The target was the calponin-homology (CH) domain of interaptin from Dictyostelium discoideum.

Target sequence (residues cited without a prefix): TKPSELMLNWVKSQISDYGHHIKDLTTSFQNGLLFCALVHKLVPEKLDYKSLSESDSLGNLTLAFEVANKELGIPSILDPHDIITTPDELSILTYISLFPKVYQ

Starting antibody Fv (heavy chain H: and light chain L:, each numbered sequentially): VH: QVQLVQSGAEVKKPGASVKVSCKGSGYDFLLEFAHWVRQAPGQRLEWIGEIFPILRITKYNQKFKGRVTLTVDISASTAYMELSSLRSEDTAVYYCARGDEDVPLAIWGQGTLVTVSS VL: DVVMTQSPLSLPVTPGEPASISCRSSQSLLSSKGNTRLNWYLQKPGQSPQLLIYGVSNRASGVPDRFSGSGSGTDFTLKISRVEAEDVGVYYCMQSRLDLDTFGQGTKVEIK

A model of the two together, with the target as the first chain:
Amino acid sequence: TKPSELMLNWVKSQISDYGHHIKDLTTSFQNGLLFCALVHKLVPEKLDYKSLSESDSLGNLTLAFEVANKELGIPSILDPHDIITTPDELSILTYISLFPKVYQ
Amino acid sequence: QVQLVQSGAEVKKPGASVKVSCKGSGYDFLLEFAHWVRQAPGQRLEWIGEIFPILRITKYNQKFKGRVTLTVDISASTAYMELSSLRSEDTAVYYCARGDEDVPLAIWGQGTLVTVSS
Amino acid sequence: DVVMTQSPLSLPVTPGEPASISCRSSQSLLSSKGNTRLNWYLQKPGQSPQLLIYGVSNRASGVPDRFSGSGSGTDFTLKISRVEAEDVGVYYCMQSRLDLDTFGQGTKVEIK
């Protein structure tokens, strides 16, 4: 089993109650809602998840990365523009791998 | 790149436990499986088990049936293998190694001799 | 359980000559993704094992092109086109397709 498959399954298990269809570590993350869900799960008072729109990818990504950095200390290593245009599995895997430690 | 440095040789009596450490270099170690393999004198290599450090997911060779425990210390980038209820046939060099499904056991530690004698 | 069988178990060689090591598995090593999970390692005297070949025929980084792997299904071969003195040691095949990573008995290659 590959690290990417294990991490994808971990993401699914953490935010299963958010109702997203999660297929991969690339296109599924483009609209930013999965990143927002991961952050909202830990600090729900810092991110108004219900107000988010699927169509505002840049806004969602920017919000997720900023709140994750400010509230959880997770460095903002991803560029929202790159996620929207050319989502990269290794980059996304690297970023979400920073979450399990914070979730503990 | 990734280096694996293991703890020193151990001499143990039957029935005791041993814990071998394997320090890796940085975050790539935590995203890669840590494997343990042993080699008794004159014998073939024998896979013991693996751990995915960031999620602490483990898989063990059934031969060791609950005598082996794999753990990690994330802050120290160190994997551990503990083998309990030691027997004389557990005398071996114990290796840690890293790899993934496509390129298995690509980088190996230097080995740790564990001698079990009465 | 998969049984990995190597032959020969001892292989004395003369430097400059070719060498060939056979490995047979009791079960097919072809994965559901279509890859074949057969790998080769060399353990030089007094050293840790080192990866030579992965996925039947792919040389690991830094491995000279005199080493080549071939085979399919259950029958595999490692060839050294011209043995050098530094090639002495014990060669292991290893399957990584099934539940337990499993090594062959080893083939001891030594200068004649």
């Amino acid at each position: 089993t590959k690290p990417s498959e294990l991490m994808l399954n971990w993401v699914k298990s953490q935010i299963s109650d958010y109702g997203h269809h999660i297929k991969d570590l690339t296109t599924s993350f483009q609209n930013g809602l999965l990143f927002c869900a991961l952050v909202h799960k830990l600090v729900p008072e810092k991110l108004d998840y219900k107000s988010l729109s699927e169509s505002d990818s840049l806004g969602n990504l920017t919000l997720a990365f900023e709140v994750a950095n400010k509230e959880l200390g997770i460095p903002s290593i991803l560029d929202p523009h790159d996620i929207i245009t050319t989502p990269d599995e290794l980059s996304i895997l690297t970023y979400i791998s920073l979450f399990p430690k914070v979730y503990q | 790149q990734v280096q694996l440095v293991q703890s020193g040789a151990e001499v143990k009596k039957p029935g005791a436990s041993v814990k071998v450490s394997c320090k890796g270099s940085g975050y790539d170690f935590l995203l890669e499986f840590a494997h343990w393999v042993r080699q008794a004198p004159g014998q073939r290599l024998e896979w013991i088990g693996e751990i995915f450090p960031i999620l602490r997911i483990t898989k063990y060779n059934q031969k060791f049936k609950g005598r082996v425990t794999l753990t990690v210390d994330i802050s120290a980038s160190t994997a551990y293998m503990e083998l309990s209820s030691l027997r004389s046939e557990d005398t071996a060099v114990y290796y840690c190694a890293r790899g993934d499904e496509d390129v298995p056991l690509a980088i190996w530690g230097q080995g740790t001799l564990v001698t079990v004698s009465s | 359980d998969v049984v990995m069988t190597q032959s020969p178990l001892s292989l004395p060689v003369t430097p400059g000559e070719p060498a060939s090591i056979s490995c047979r598995s009791s079960q097919s090593l072809l994965s559901s993704k279509g890859n074949t999970r057969l790998n080769w390692y060399l353990q030089k005297p007094g050293q840790s094992p080192q990866l030579l070949i992965y996925g039947v025929s792919n040389r690991a980084s830094g491995v000279p092109d005199r080493f080549s792997g071939s085979g399919s299904g259950t029958d595999f071969t490692l060839k050294i086109s011209r043995v050098e003195a530094e090639d002495v040691g014990v060669y292991y095949c290893m399957q990584s397709r099934l539940d337990l990573d499993t090594f062959g008995q080893g083939t001891k290659v030594e200068i004649k």

All structures and binding effects were computed rather than measured, and may be mistaken.

The first mutant, H:L55Y, replaced a CDR-H2 leucine that lay against L6, M7, W10 and P100. According to the model, the mutation likely diminished binding greatly. The mutant could not be placed reliably on the target, which suggested that this nonpolar helical surface had little room for a larger ring bearing a hydroxyl group.

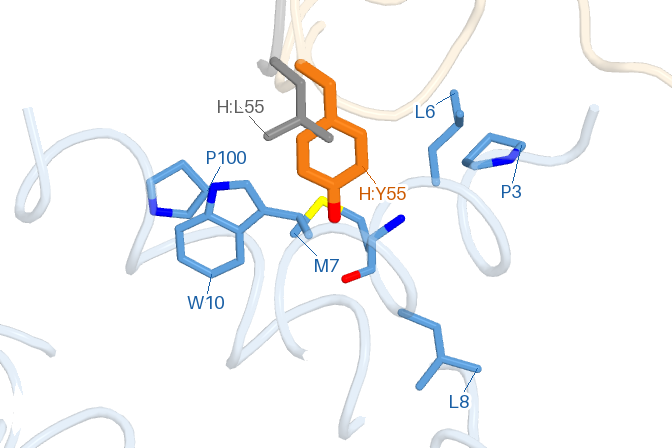
H:L55Y laid onto the template's pose beside P3, L6, M7, L8, W10 and P100, with the old side chain gray, the new one orange and target residues blue. Throughout, dashed lines are the polar contacts of just the one model drawn; a bond that most other predictions lack is treated as absent in the text.

L:L30V shortened a CDR-L1 leucine that had no stable contact with the target. Predicted binding strength seemed level with that of the template, the best design so far. Valine made no contact either, and the leucine was retained.

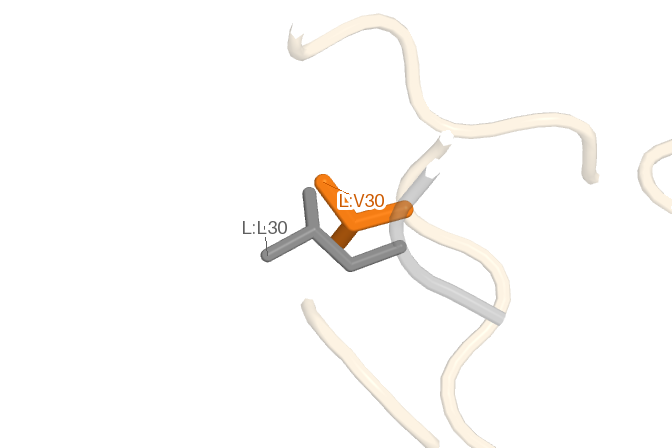
L:L30V, with no target residue close enough to be drawn.

H:D28N neutralized a CDR-H1 aspartate that likewise lacked a steady partner. In the prediction, binding probably improved, and this mutant became the template. The asparagine only grazed T94, but nearby H:L31 gained packing against L93. The benefit may therefore have come from the loop settling better against the helix once the charge was gone.

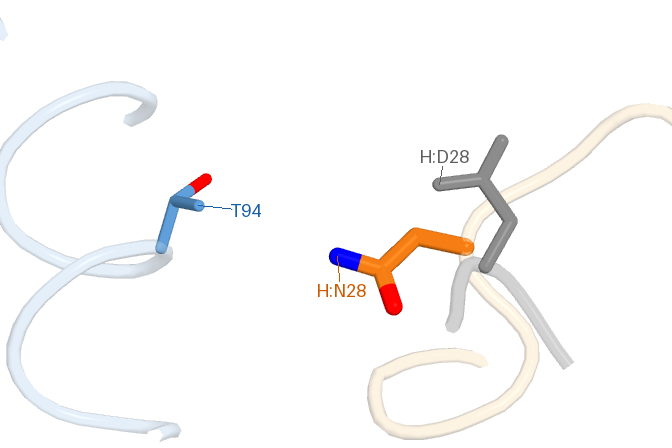
H:D28N beside T94.

H:L31Q placed a polar amide in the same loop, where leucine had contacted M7, L93 and S97. This mutation tended to worsen modelled binding severely. No dependable bound arrangement emerged, plausibly because glutamine is costly to remove from water and a poor substitute for a hydrocarbon next to L93.

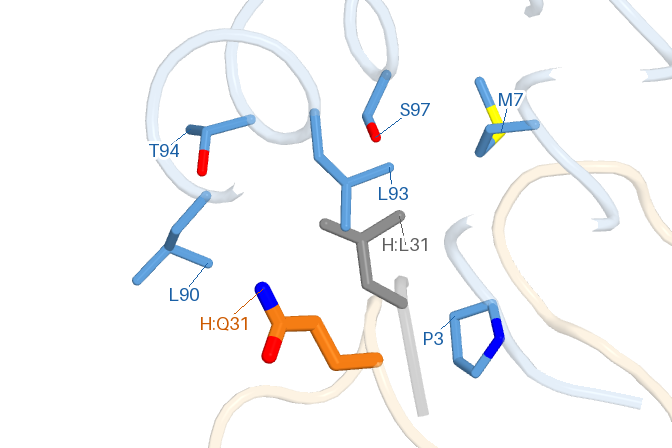
H:L31Q with P3, M7, L90, L93, T94 and S97.

H:R56T removed a CDR-H2 arginine that brushed Q104. The model indicated that this likely had no effect on binding, and the template was kept. Threonine made no lasting contact, so neither the touch on Q104 nor the positive charge appeared to contribute much.

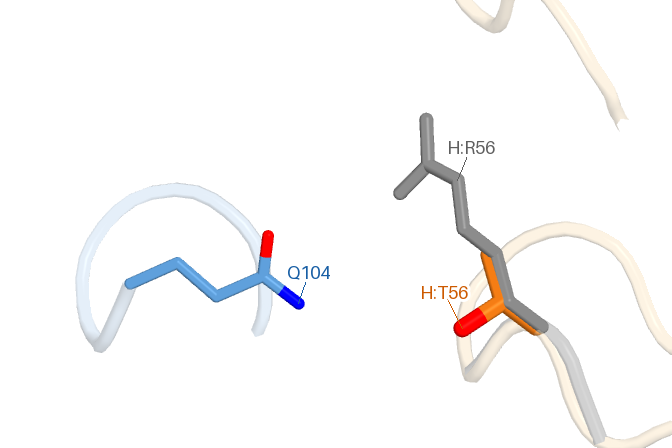
H:R56T near Q104.

H:E101Q altered a CDR-H3 glutamate that rested against T1 and K2 and hydrogen-bonded to the K2 backbone, while lying close to the similarly charged E5. Computed binding seemed weaker than for the template. Glutamine still touched K2 but lost the hydrogen bond and the T1 contact. Those losses apparently outweighed any relief of repulsion, consistent with a carboxylate being a stronger hydrogen-bond acceptor than an amide.

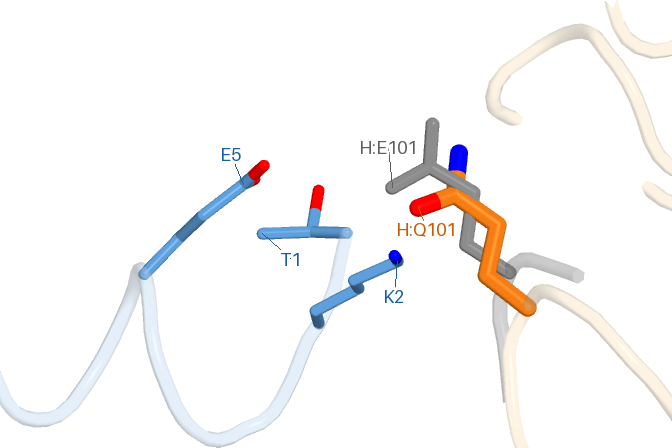
H:E101Q with T1, K2 and E5.

H:L55R introduced arginine in place of the leucine contacting L6, M7, W10 and P100. Binding, as modelled, probably deteriorated sharply. As with tyrosine, the complex could not be predicted with confidence. A long, charged side chain presumably suited this hydrophobic patch in neither size nor polarity.

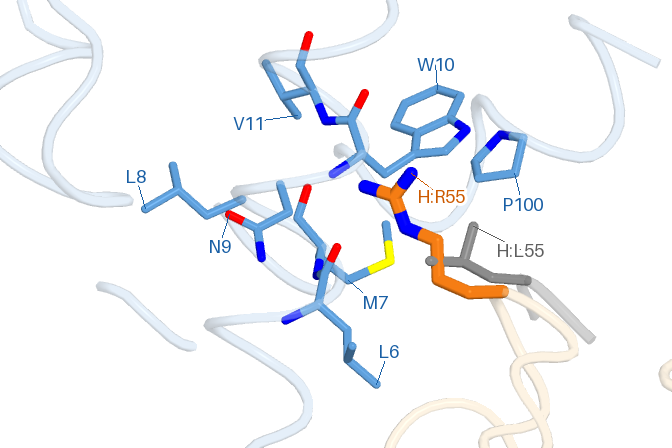
H:L55R laid onto the template's pose, with target residues including L6, M7, W10 and P100.

H:D102W exchanged the CDR-H3 aspartate that formed a salt bridge with K2 for a bulky aromatic residue. The exchange tended to weaken predicted binding. Tryptophan found no stable partner, so the likely cost was an ionic interaction surrendered with no packing in return.

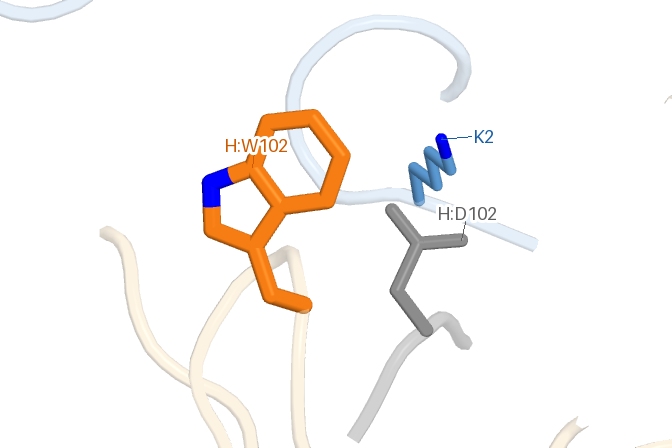
H:D102W near K2.

H:I54A trimmed a CDR-H2 isoleucine that leaned on P100. From the model's account, the mutation likely enhanced binding greatly, and it joined H:D28N in the template. Alanine only lightly touched M7, S97 and P100. Elsewhere, H:E101 no longer lay close to E5, while the contact of H:F33 with T1 and the salt bridge of H:D102 with K2 disappeared. Removing a branched side chain may have let the binder seat more comfortably and eased charge repulsion, although the contacts alone did not explain so large a gain.

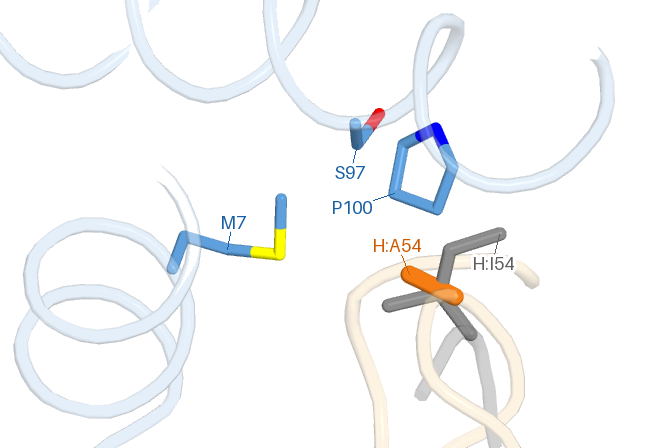
H:I54A with M7, S97 and P100.

L:L100P put proline in place of a CDR-L3 leucine that did not engage the target. The mutant's computed affinity seemed comparable to that of the new template, and the mutation was not adopted. Proline also stayed out of contact, suggesting that this side chain had little role in recognition.

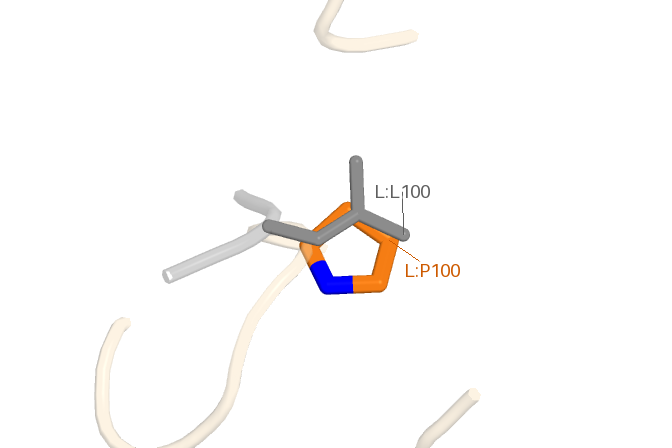
L:L100P, with no target residue within drawing distance.

L:D101P changed the adjacent aspartate, which also had no consistent target contact. Predicted binding probably persisted unchanged, and the template stood. The proline formed no new interaction, and the lost charge and added rigidity were presumably too peripheral to matter.

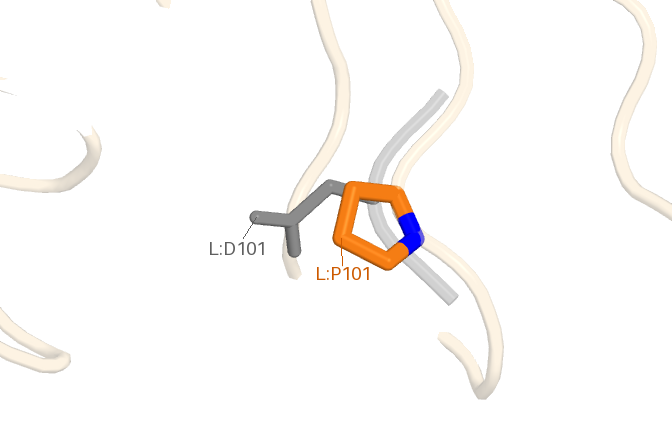
L:D101P, with no target residue near enough to appear.

H:L31V shortened the CDR-H1 leucine, which in this template lay against L93 and S97. The mutation tended to leave modelled binding alone and was not carried forward. Valine kept the L93 contact but not that with S97. Set beside the glutamine mutant, this implied that nonpolar character mattered more here than the full reach of leucine.

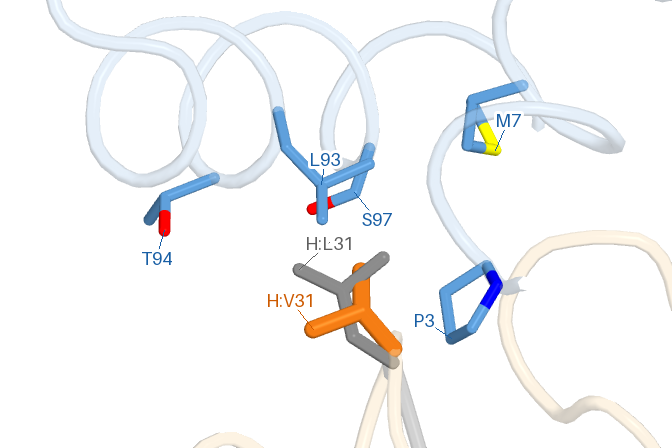
H:L31V with P3, M7, L93, T94 and S97.

H:F52I replaced the CDR-H2 phenylalanine that covered P3, L6 and M7. The model suggested that this likely reduced binding drastically. No reliable binding geometry was obtained. Because isoleucine is also hydrophobic, the particular size and flat shape of the phenyl ring seemed to be what this surface required.

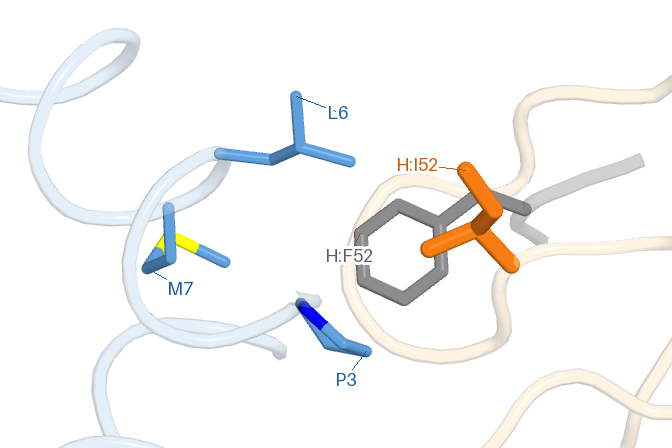
H:F52I with P3, L6 and M7.

H:L55Y was then made in the template carrying H:D28N/H:I54A, where the leucine still contacted L6, M7, W10 and P100. Predicted binding strength seemed far lower than for the template. The mutant again lacked a well-defined position on the target, so shrinking the neighboring residue had apparently not made room for tyrosine.

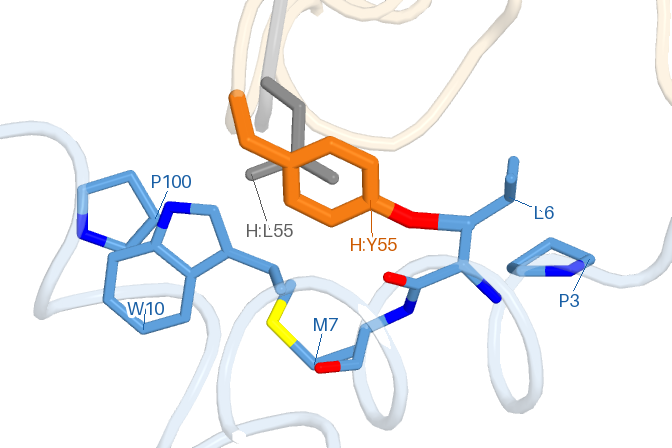
H:L55Y with P3, L6, M7, W10 and P100.

H:F52W enlarged the aromatic side chain facing P3, L6 and M7. In the computation, binding probably deteriorated greatly. Tryptophan kept the same partners, H:I57 gained contact with L6, and H:E101 formed a hydrogen bond to the K2 backbone. However, H:L55 lost its packing on L6, as did H:L31 on S97. The larger indole may have displaced these leucines at a cost that the new interactions did not repay.

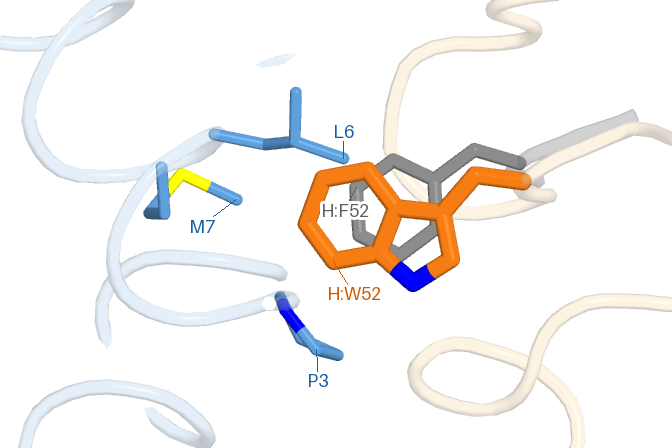
H:F52W with P3, L6 and M7.

The best design overall was H:D28N/H:I54A, which had a confidently modelled interface and was predicted to bind far better than the starting antibody.

Its sequence was: VH: QVQLVQSGAEVKKPGASVKVSCKGSGYNFLLEFAHWVRQAPGQRLEWIGEIFPALRITKYNQKFKGRVTLTVDISASTAYMELSSLRSEDTAVYYCARGDEDVPLAIWGQGTLVTVSS VL: DVVMTQSPLSLPVTPGEPASISCRSSQSLLSSKGNTRLNWYLQKPGQSPQLLIYGVSNRASGVPDRFSGSGSGTDFTLKISRVEAEDVGVYYCMQSRLDLDTFGQGTKVEIK

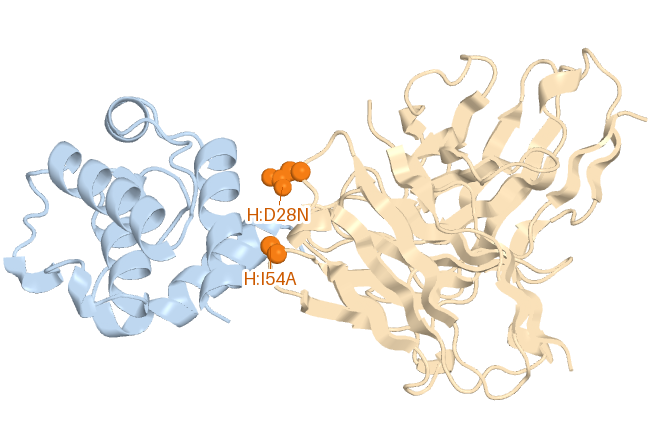
The whole final complex, with the target pale blue, the binder pale orange and the mutated side chains H:N28 and H:A54 as orange spheres.

Taken together, the predictions favored a closely fitted hydrophobic interface built from the heavy chain. H:F33 and H:F52 covered P3 and L6, with H:F52 also reaching M7, and H:L55 spanned L6, M7, W10 and P100. H:L30 and H:L31 met S97, and H:L31 also met L93. Among the residues tried, the preferred ones were phenylalanine at H:52, leucine at H:55, an aliphatic leucine or valine at H:31, a small alanine at H:54 and a neutral asparagine at H:28.

The predictions disfavored large polar or charged residues at H:55, a polar amide at H:31, and either a branched aliphatic residue or a larger ring at H:52. The acidic H:E101 and H:D102 were better retained, although both were tested only before H:I54A altered their contacts. Mutations at H:56 and at the light-chain positions examined offered no predicted gain.